Researcher: How does the starting nanobody sit on its target, the secretion system C-terminal sorting domain-containing protein from Ignavibacteriota?

Target sequence, possibly a single domain: MIISSDGIMMTKQFIFSYAGPKEFKLEQNFPNPFNPTTTIQYQIPVIASETKQSAVKLIVYDILGSEVATLVNDEQEAGYYEVSWNASNFASGAYIYRLQTGSFVSVKKMMLLR

Starting nanobody: QVQLQESGGGLVQAGGSLRLSCTASGRTLSSYVFGWFRQAPGKEREFVATVRWSAGYTDYADSVKGRFTISRDNAKNTVYLQMNSLKPEDTAVYYCAALKFRSGPTSGSWAYWGQGTQVTVSS

A model of the two together, with the target as the first chain:
Amino acid sequence: MIISSDGIMMTKQFIFSYAGPKEFKLEQNFPNPFNPTTTIQYQIPVIASETKQSAVKLIVYDILGSEVATLVNDEQEAGYYEVSWNASNFASGAYIYRLQTGSFVSVKKMMLLR
Amino acid sequence: QVQLQESGGGLVQAGGSLRLSCTASGRTLSSYVFGWFRQAPGKEREFVATVRWSAGYTDYADSVKGRFTISRDNAKNTVYLQMNSLKPEDTAVYYCAALKFRSGPTSGSWAYWGQGTQVTVSS
């Protein structure tokens, strides 16, 4: 990487042995309980070397299994991600969020306290 | 924007232990993944461990699993790397780094780095 700016650095990239996270992981939202906004963090692993991006869906359901929001429906490369949900139009109670990418699925529960 | 400062490096005998500290300053530390990387002379910088600030989820390079523990102290805005059972091959400059979470489609890069702290393990 060649940098020649006068005290203002262009993006500097280091060659290192880490291509991205090794495991699929969906984290517990924070804050939890929340009112009315929460953040959900997750990671997409470096597993499918044949493509750079994976189809990723993150959907919120109520306790009856009805879909109430789609937070992510995109192609994403391996890496670390977050999304926020503003649930100001929804009733207090438990909600479930489900992250799916390819064959990986993870589910967590969150509590809205309005 | 996060600024990182490492400390705790030094000389230690093989089999010994050392704890590195990385003090983070900036807003919204929960929006970052924090990690430790290391670089021995003549080698590429390599991944050691990561921790998520908010959830505490950790990940480790295979070469350090079971010997190193990454953690963070929310009150002190500090990430730690506890290094046990040290070996001469652990000798390196250790760097604290941070990556900001993004909404996609691309992940952020490891764009925030400390100055590094030297760890030397004598046989």
């Amino acid at each position: 990487m060649i940098i020649s700016s006068d005290g203002i650095m262009m993006t500097k990239q280091f060659i290192f042995s880490y291509a991205g996270p090794k495991e699929f992981k969906l984290e517990q939202n924070f804050p939890n309980p929340f009112n009315p906004t929460t953040t959900i963090q997750y990671q997409i692993p470096v597993i499918a070397s044949e493509t750079k991006q994976s189809a990723v869906k993150l959907i919120v359901y109520d306790i009856l299994g009805s879909e109430v929001a789609t937070l992510v429906n995109d192609e994403q490369e391996a890496g670390y991600y977050e999304v926020s949900w503003n649930a100001s139009n929804f009733a207090s109670g438990a909600y479930i969020y489900r992250l799916q990418t390819g064959s990986f699925v993870s589910v967590k529960k969150m509590m809205l306290l309005r | 924007q996060v600024q990182l400062q490492e400390s705790g490096g030094g000389l230690v005998q093989a089999g010994g232990s050392l704890r590195l500290s990385c003090t983070a300053s900036g807003r919204t530390l929960s929006s970052y993944v924090f990690g430790w990387f290391r670089q021995a002379p003549g080698k590429e910088r390599e991944f050691v461990a990561t921790v998520r600030w908010s959830a505490g989820y950790t990940d480790y390079a295979d070469s350090v699993k079971g010997r190193f523990t990454i953690s963070r102290d929310n009150a002190k805005n500090t990430v730690y790397l506890q290094m046990n059972s040290l070996k001469p091959e652990d000798t390196a400059v250790y760097y604290c780094a941070a990556l900001k979470f993004r909404s996609g489609p691309t992940s952020g890069s490891w764009a925030y780095w400390g100055q590094g702290t030297q760890v030397t393990v004598s046989s």

Modeller: Its CDR1 and CDR2 loops lie over target E27, F30, Q41 and Y80, CDR3 follows target Q76 to E82, and the framework covers target F14, F16 and Y18. The structures and binding outcomes here all come from computation, with nothing measured. Numbering is sequential along each chain, without an antibody scheme. Every mutation is in the binder and is made on the parent, the best design so far.

Researcher: What does Y to I at position 57 do?

Modeller: Binder Y57, in CDR2, hydrogen-bonds to target E23 and rests against K25 and Q43. The mutation is predicted to impair binding. Isoleucine only grazes target K25 and E27, probably because it lacks tyrosine's reach and hydroxyl.

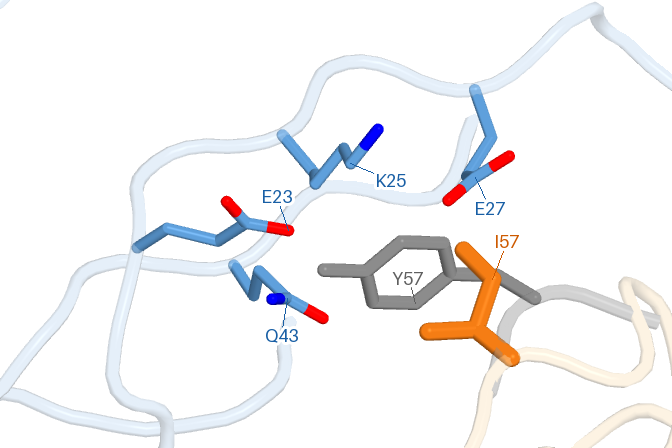
Y to I at position 57, with the old side chain gray, the new one orange, and target E23, K25, E27 and Q43 blue. Only one of the repeated predictions is pictured each time, with dashes for its possible hydrogen bonds; only those that persist from model to model count as bonds in the text.

Researcher: And S to G at position 54?

Modeller: This CDR2 serine touches target F30 and hydrogen-bonds to Q41. Predicted affinity is about the same, so the parent stays. Glycine keeps neither contact, suggesting that they contribute little here.

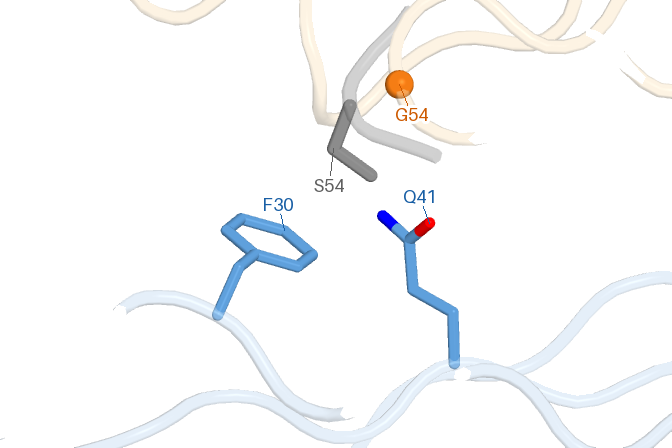
S to G at position 54, with target F30 and Q41.

Researcher: What about V to S at position 33, in CDR1?

Modeller: The valine sits against target Y80. The variant shows a large predicted loss. It cannot be placed reliably on the target, so its contacts are unknown, but a small polar group plausibly makes a poor partner for that aromatic ring.

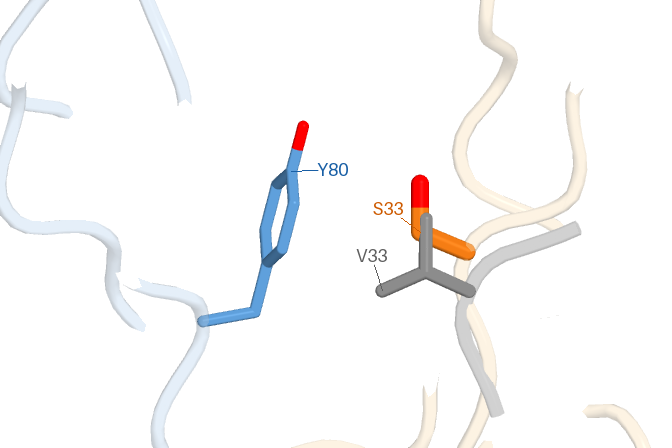
V to S at position 33, with target Y80.

Researcher: How do D to L at position 59 and P to S at position 105 fare together?

Modeller: Binder D59, in CDR2, brushes target Y18 and K22, while the backbone of binder P105, in CDR3, hydrogen-bonds to target E77 and Y81. The pair is inferior by the score. The binder moves, and leucine meets target K22, but serine only skims target D74 and Q76. Losing proline's rigidity may loosen the loop, though the mutations cannot be judged separately.

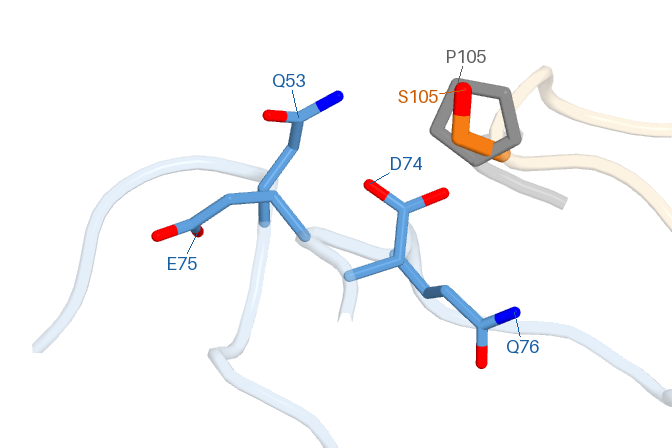
P to S at position 105, with target Q53, D74, E75 and Q76.

Researcher: What happens with R to L at position 52?

Modeller: This CDR2 arginine forms a salt bridge with target E27, hydrogen-bonds to Q43 and touches Y42. Predicted affinity increases, and the variant becomes the parent. Leucine lies against target E27 and Y80, and as the binder resettles, its S31 gains a hydrogen bond to target E82. A compact nonpolar group beside target Y80 may allow a fit that outweighs the lost salt bridge.

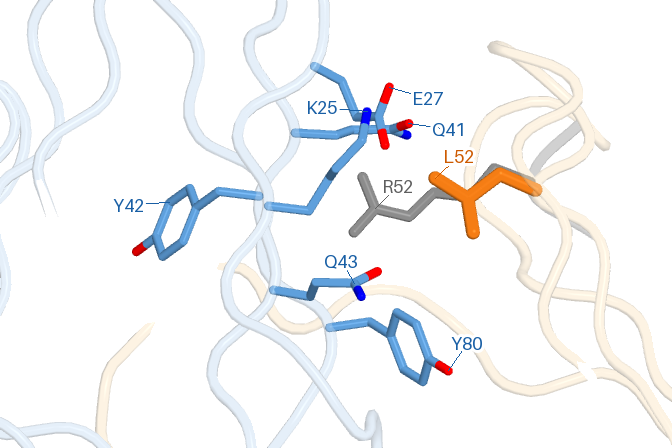
R to L at position 52, with target K25, E27, Q41, Y42, Q43 and Y80.

Researcher: And R to I at position 102?

Modeller: In this parent, the CDR3 arginine forms a salt bridge with target E77, a hydrogen bond to Y81, and backbone bonds with Y80 and E82. The predicted effect is strongly negative. No dependable binding arrangement emerges. Isoleucine cannot replace the polar side-chain contacts, and its branching might also disturb the backbone pairing.

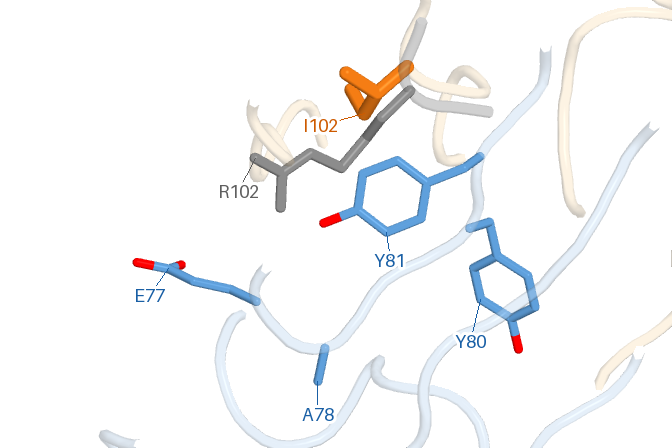
R to I at position 102, with target E77, A78, Y80 and Y81.

Researcher: What does L to F at position 99 do?

Modeller: This CDR3 leucine leans on target Y80. The result is a predicted loss. Phenylalanine contacts target F14 instead, and binder K65 comes near the similarly charged target K22. That rearrangement may be unfavorable in this parent, but the cause is uncertain.

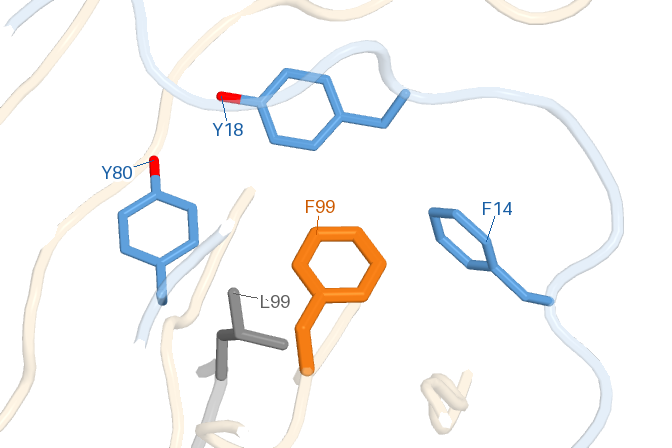
L to F at position 99, with target F14, Y18 and Y80.

Researcher: How does Y to I at position 57 fare now that the parent carries L52?

Modeller: The tyrosine still hydrogen-bonds to target E23 and touches K25, though it no longer rests on Q43. Predicted affinity is essentially unchanged, and the tyrosine stays. Isoleucine again grazes target K25 and E27, while binder D59 gains contact with target K22. The tyrosine's value seems to depend on how the binder sits.

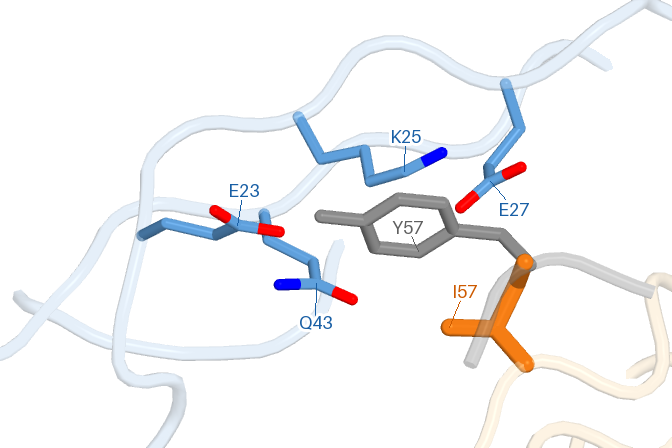
Y to I at position 57, with target E23, K25, E27 and Q43.

Researcher: What about L to E at position 99 with S to G at position 107?

Modeller: In CDR3, the leucine contacts target Y80, and the serine now has no lasting partner. This variant is superior by the score and becomes the parent. Glutamate only brushes target Y80 and glycine stays unengaged, but the binder repositions, bringing its E44, A55 and D59 against target I15, E27 and K22, respectively. The benefit may be indirect, and neither mutation can take sole credit.

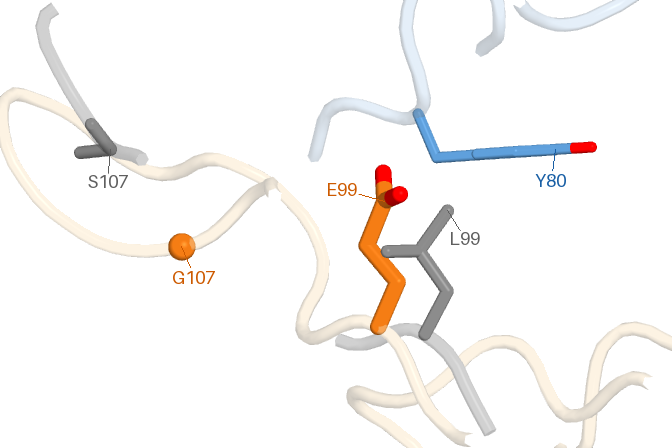
L to E at position 99 and S to G at position 107, with target Y80.

Researcher: And T to H at position 50 with E to D at position 99?

Modeller: Binder T50, in CDR2, lightly touches target Y18 and Y80, and binder E99 brushes the same Y80. Predicted affinity decreases sharply. Histidine lies against target Y80 and hydrogen-bonds to it, while aspartate finds no partner. The binder also moves, its S30, E44 and R45 losing their packing against target F30, I15 and F14. Those losses may outweigh the new bond, and either mutation could be responsible.

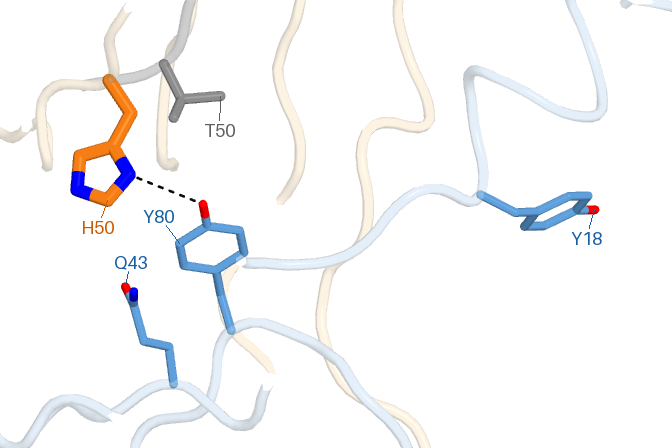
T to H at position 50, with target Y18, Q43 and Y80.

Researcher: What does S to K at position 30 do?

Modeller: Binder S30, in CDR1, touches target F30, and its backbone hydrogen-bonds to target Q41. The predicted effect is neutral, leaving the parent in place. Lysine keeps these contacts, which probably explains the tolerance.

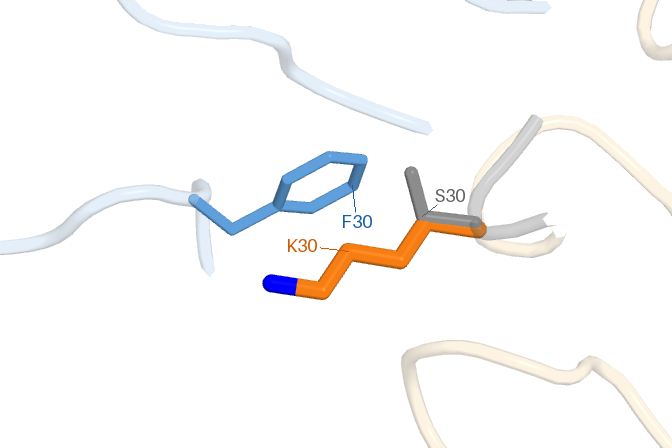
S to K at position 30, with target F30.

Researcher: How about F to L at position 101?

Modeller: This CDR3 ring nestles among target Q41, Y80, Y81 and E82. The variant is about level by the score and is not carried forward. Leucine reaches the same residues, so hydrophobic bulk may matter more than aromaticity.

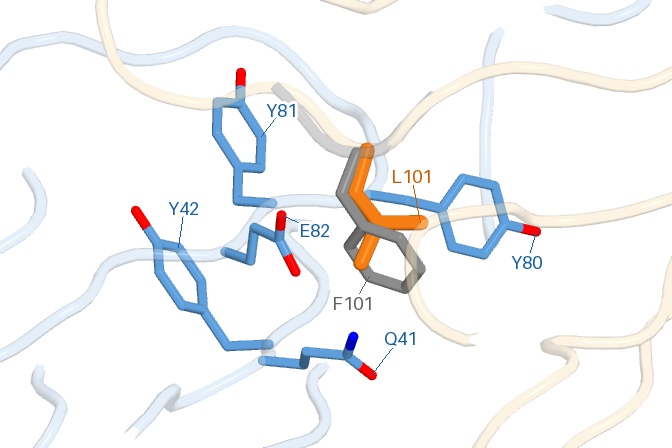
F to L at position 101, with target Q41, Y42, Y80, Y81 and E82.

Researcher: And A to S at position 55?

Modeller: The alanine, in CDR2, rests against target E27. The mutation is predicted to improve binding and joins the parent. Serine hydrogen-bonds to that glutamate, and binder S54 regains its bond to target Q41. A hydroxyl likely suits the carboxylate better than a methyl group does.

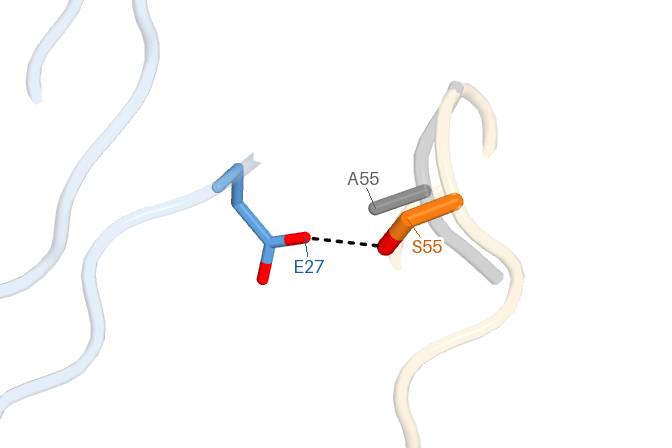
A to S at position 55, with target E27.

Researcher: What happens with T to S at position 106?

Modeller: This CDR3 threonine has no persistent contact with the target in the current parent. Predicted affinity holds about steady, and the parent is retained. Serine is equally unengaged, so the missing methyl group probably has little role.

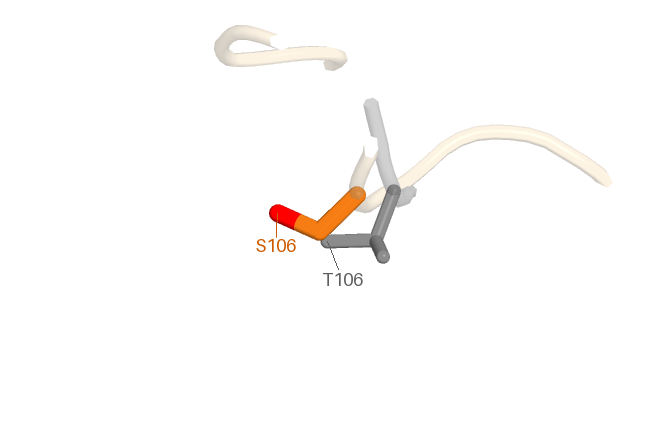
T to S at position 106, with no target residue near enough to draw.

Researcher: What about G to E at position 108?

Modeller: The glycine, also in CDR3, has no regular target partner. There is no clear predicted gain or loss, so it stays. Glutamate finds no partner either, perhaps because it faces solvent.

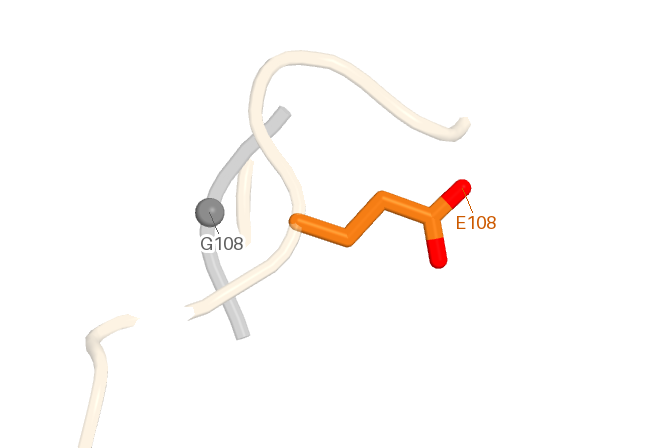
G to E at position 108, with the old binder overlaid on the new pose and no target residue within drawing range.

Researcher: How does E to F at position 99 fare?

Modeller: The glutamate makes only glancing contact with target Y80. The variant roughly ties by the score, and the parent stands. Phenylalanine has no stable contact, and the binder shifts, its P105 meeting target D74 as its W110 leaves target Y18. This suggests that the charge at position 99 is dispensable here.

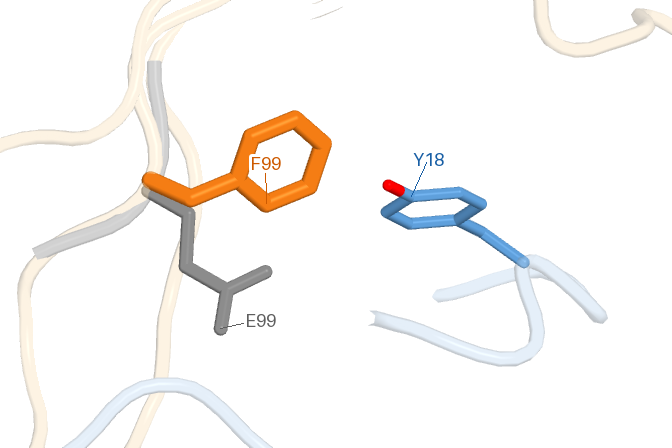
E to F at position 99, with target Y18 and the old binder overlaid on the new pose.

Researcher: And S to G at position 30?

Modeller: The serine still touches target F30 and bonds through its backbone to target Q41. Predicted binding is much the same, so serine remains. Glycine keeps only the backbone bond. As with lysine, the identity of the side chain appears to matter little.

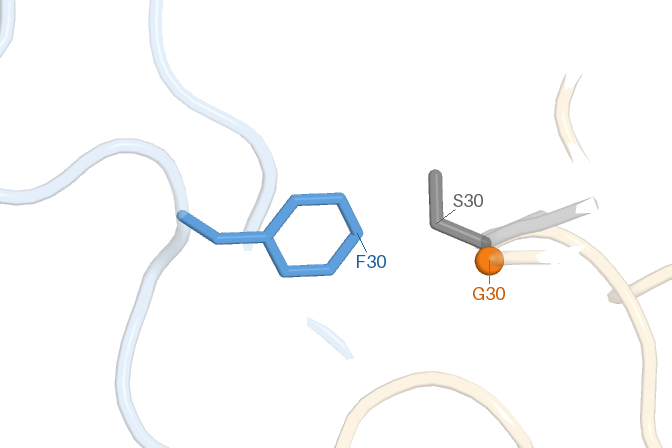
S to G at position 30, with target F30.

Researcher: What do S to M at position 54 and K to Y at position 100 do together?

Modeller: Binder S54 touches target F30 and hydrogen-bonds to Q41, while binder K100, in CDR3, skims target E82. The predicted effect is negative. Methionine keeps the contact with target F30 without the hydrogen bond, and tyrosine grazes target Y80. Since glycine at position 54 loses that bond harmlessly in an earlier parent, added bulk or the change at position 100 is a likelier cause.

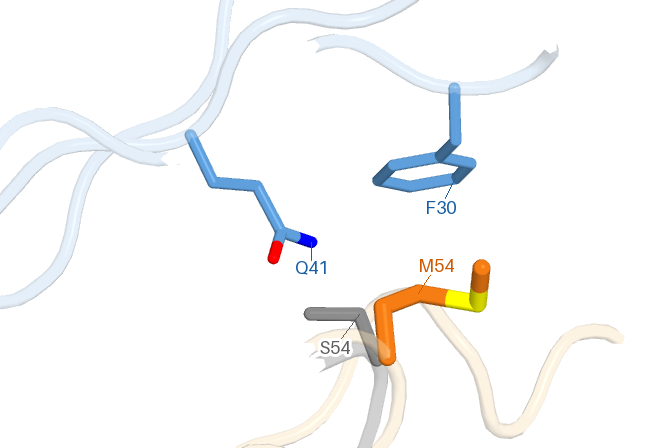
S to M at position 54, with target F30 and Q41.

Researcher: What about S to Y at position 103?

Modeller: This CDR3 serine lightly touches target E82. The mutation is predicted to impair binding severely. The variant has no trustworthy placement, so contacts cannot explain the result. One possibility is that the large ring crowds the backbone pairing of neighboring binder R102.

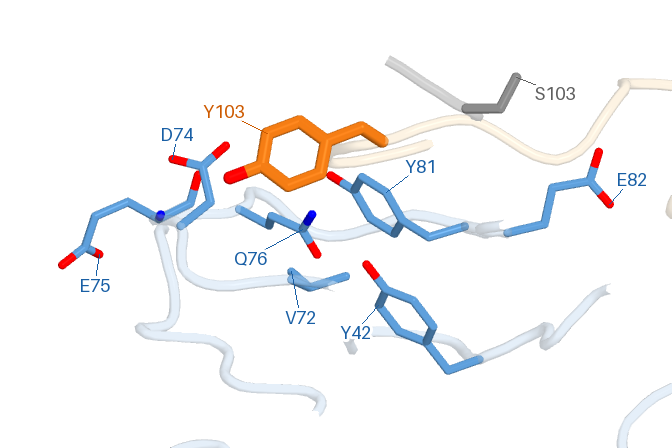
S to Y at position 103, overlaid on the earlier design's pose, with target Y42, V72, D74, E75, Q76, Y81 and E82.

Researcher: Which design is best overall?

Modeller: It combines R to L at position 52, A to S at position 55, L to E at position 99 and S to G at position 107. It is far superior to the start by the score, and its interface is predicted with confidence.

Its sequence is: QVQLQESGGGLVQAGGSLRLSCTASGRTLSSYVFGWFRQAPGKEREFVATVLWSSGYTDYADSVKGRFTISRDNAKNTVYLQMNSLKPEDTAVYYCAAEKFRSGPTGGSWAYWGQGTQVTVSS

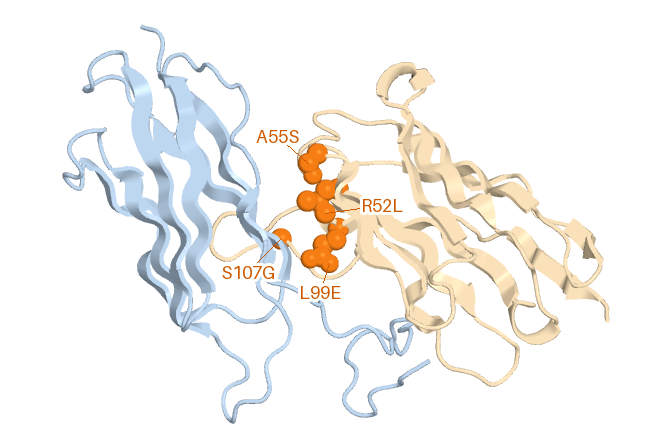
The whole final complex, with the target pale blue, the binder pale orange, and side chains that differ from the start as orange spheres.

Researcher: What does this target want from a binder?

Modeller: The predictions favor nonpolar side chains around target Y80: valine at binder position 33, leucine at 52, and phenylalanine or leucine at 101. Around that patch they favor polar partners for the target's glutamates. Binder S55 offers a hydroxyl to target E27, and binder R102 pairs its charge with target E77 while its backbone bonds to target Y80 and E82. The framework completes the modelled interface, with binder F37 and F47 against target Y18 and binder W113 against target F16, though no variant probes these.

Binder positions 30, 106 and 108 tolerate the substitutions tried, while the effects at 57 and 99 depend on the parent. The predictions argue against serine at 33, isoleucine at 102 and a bulky ring at 103. They also disfavor the paired mutations at 50 and 99, at 59 and 105, and at 54 and 100, without showing which member of each pair is at fault.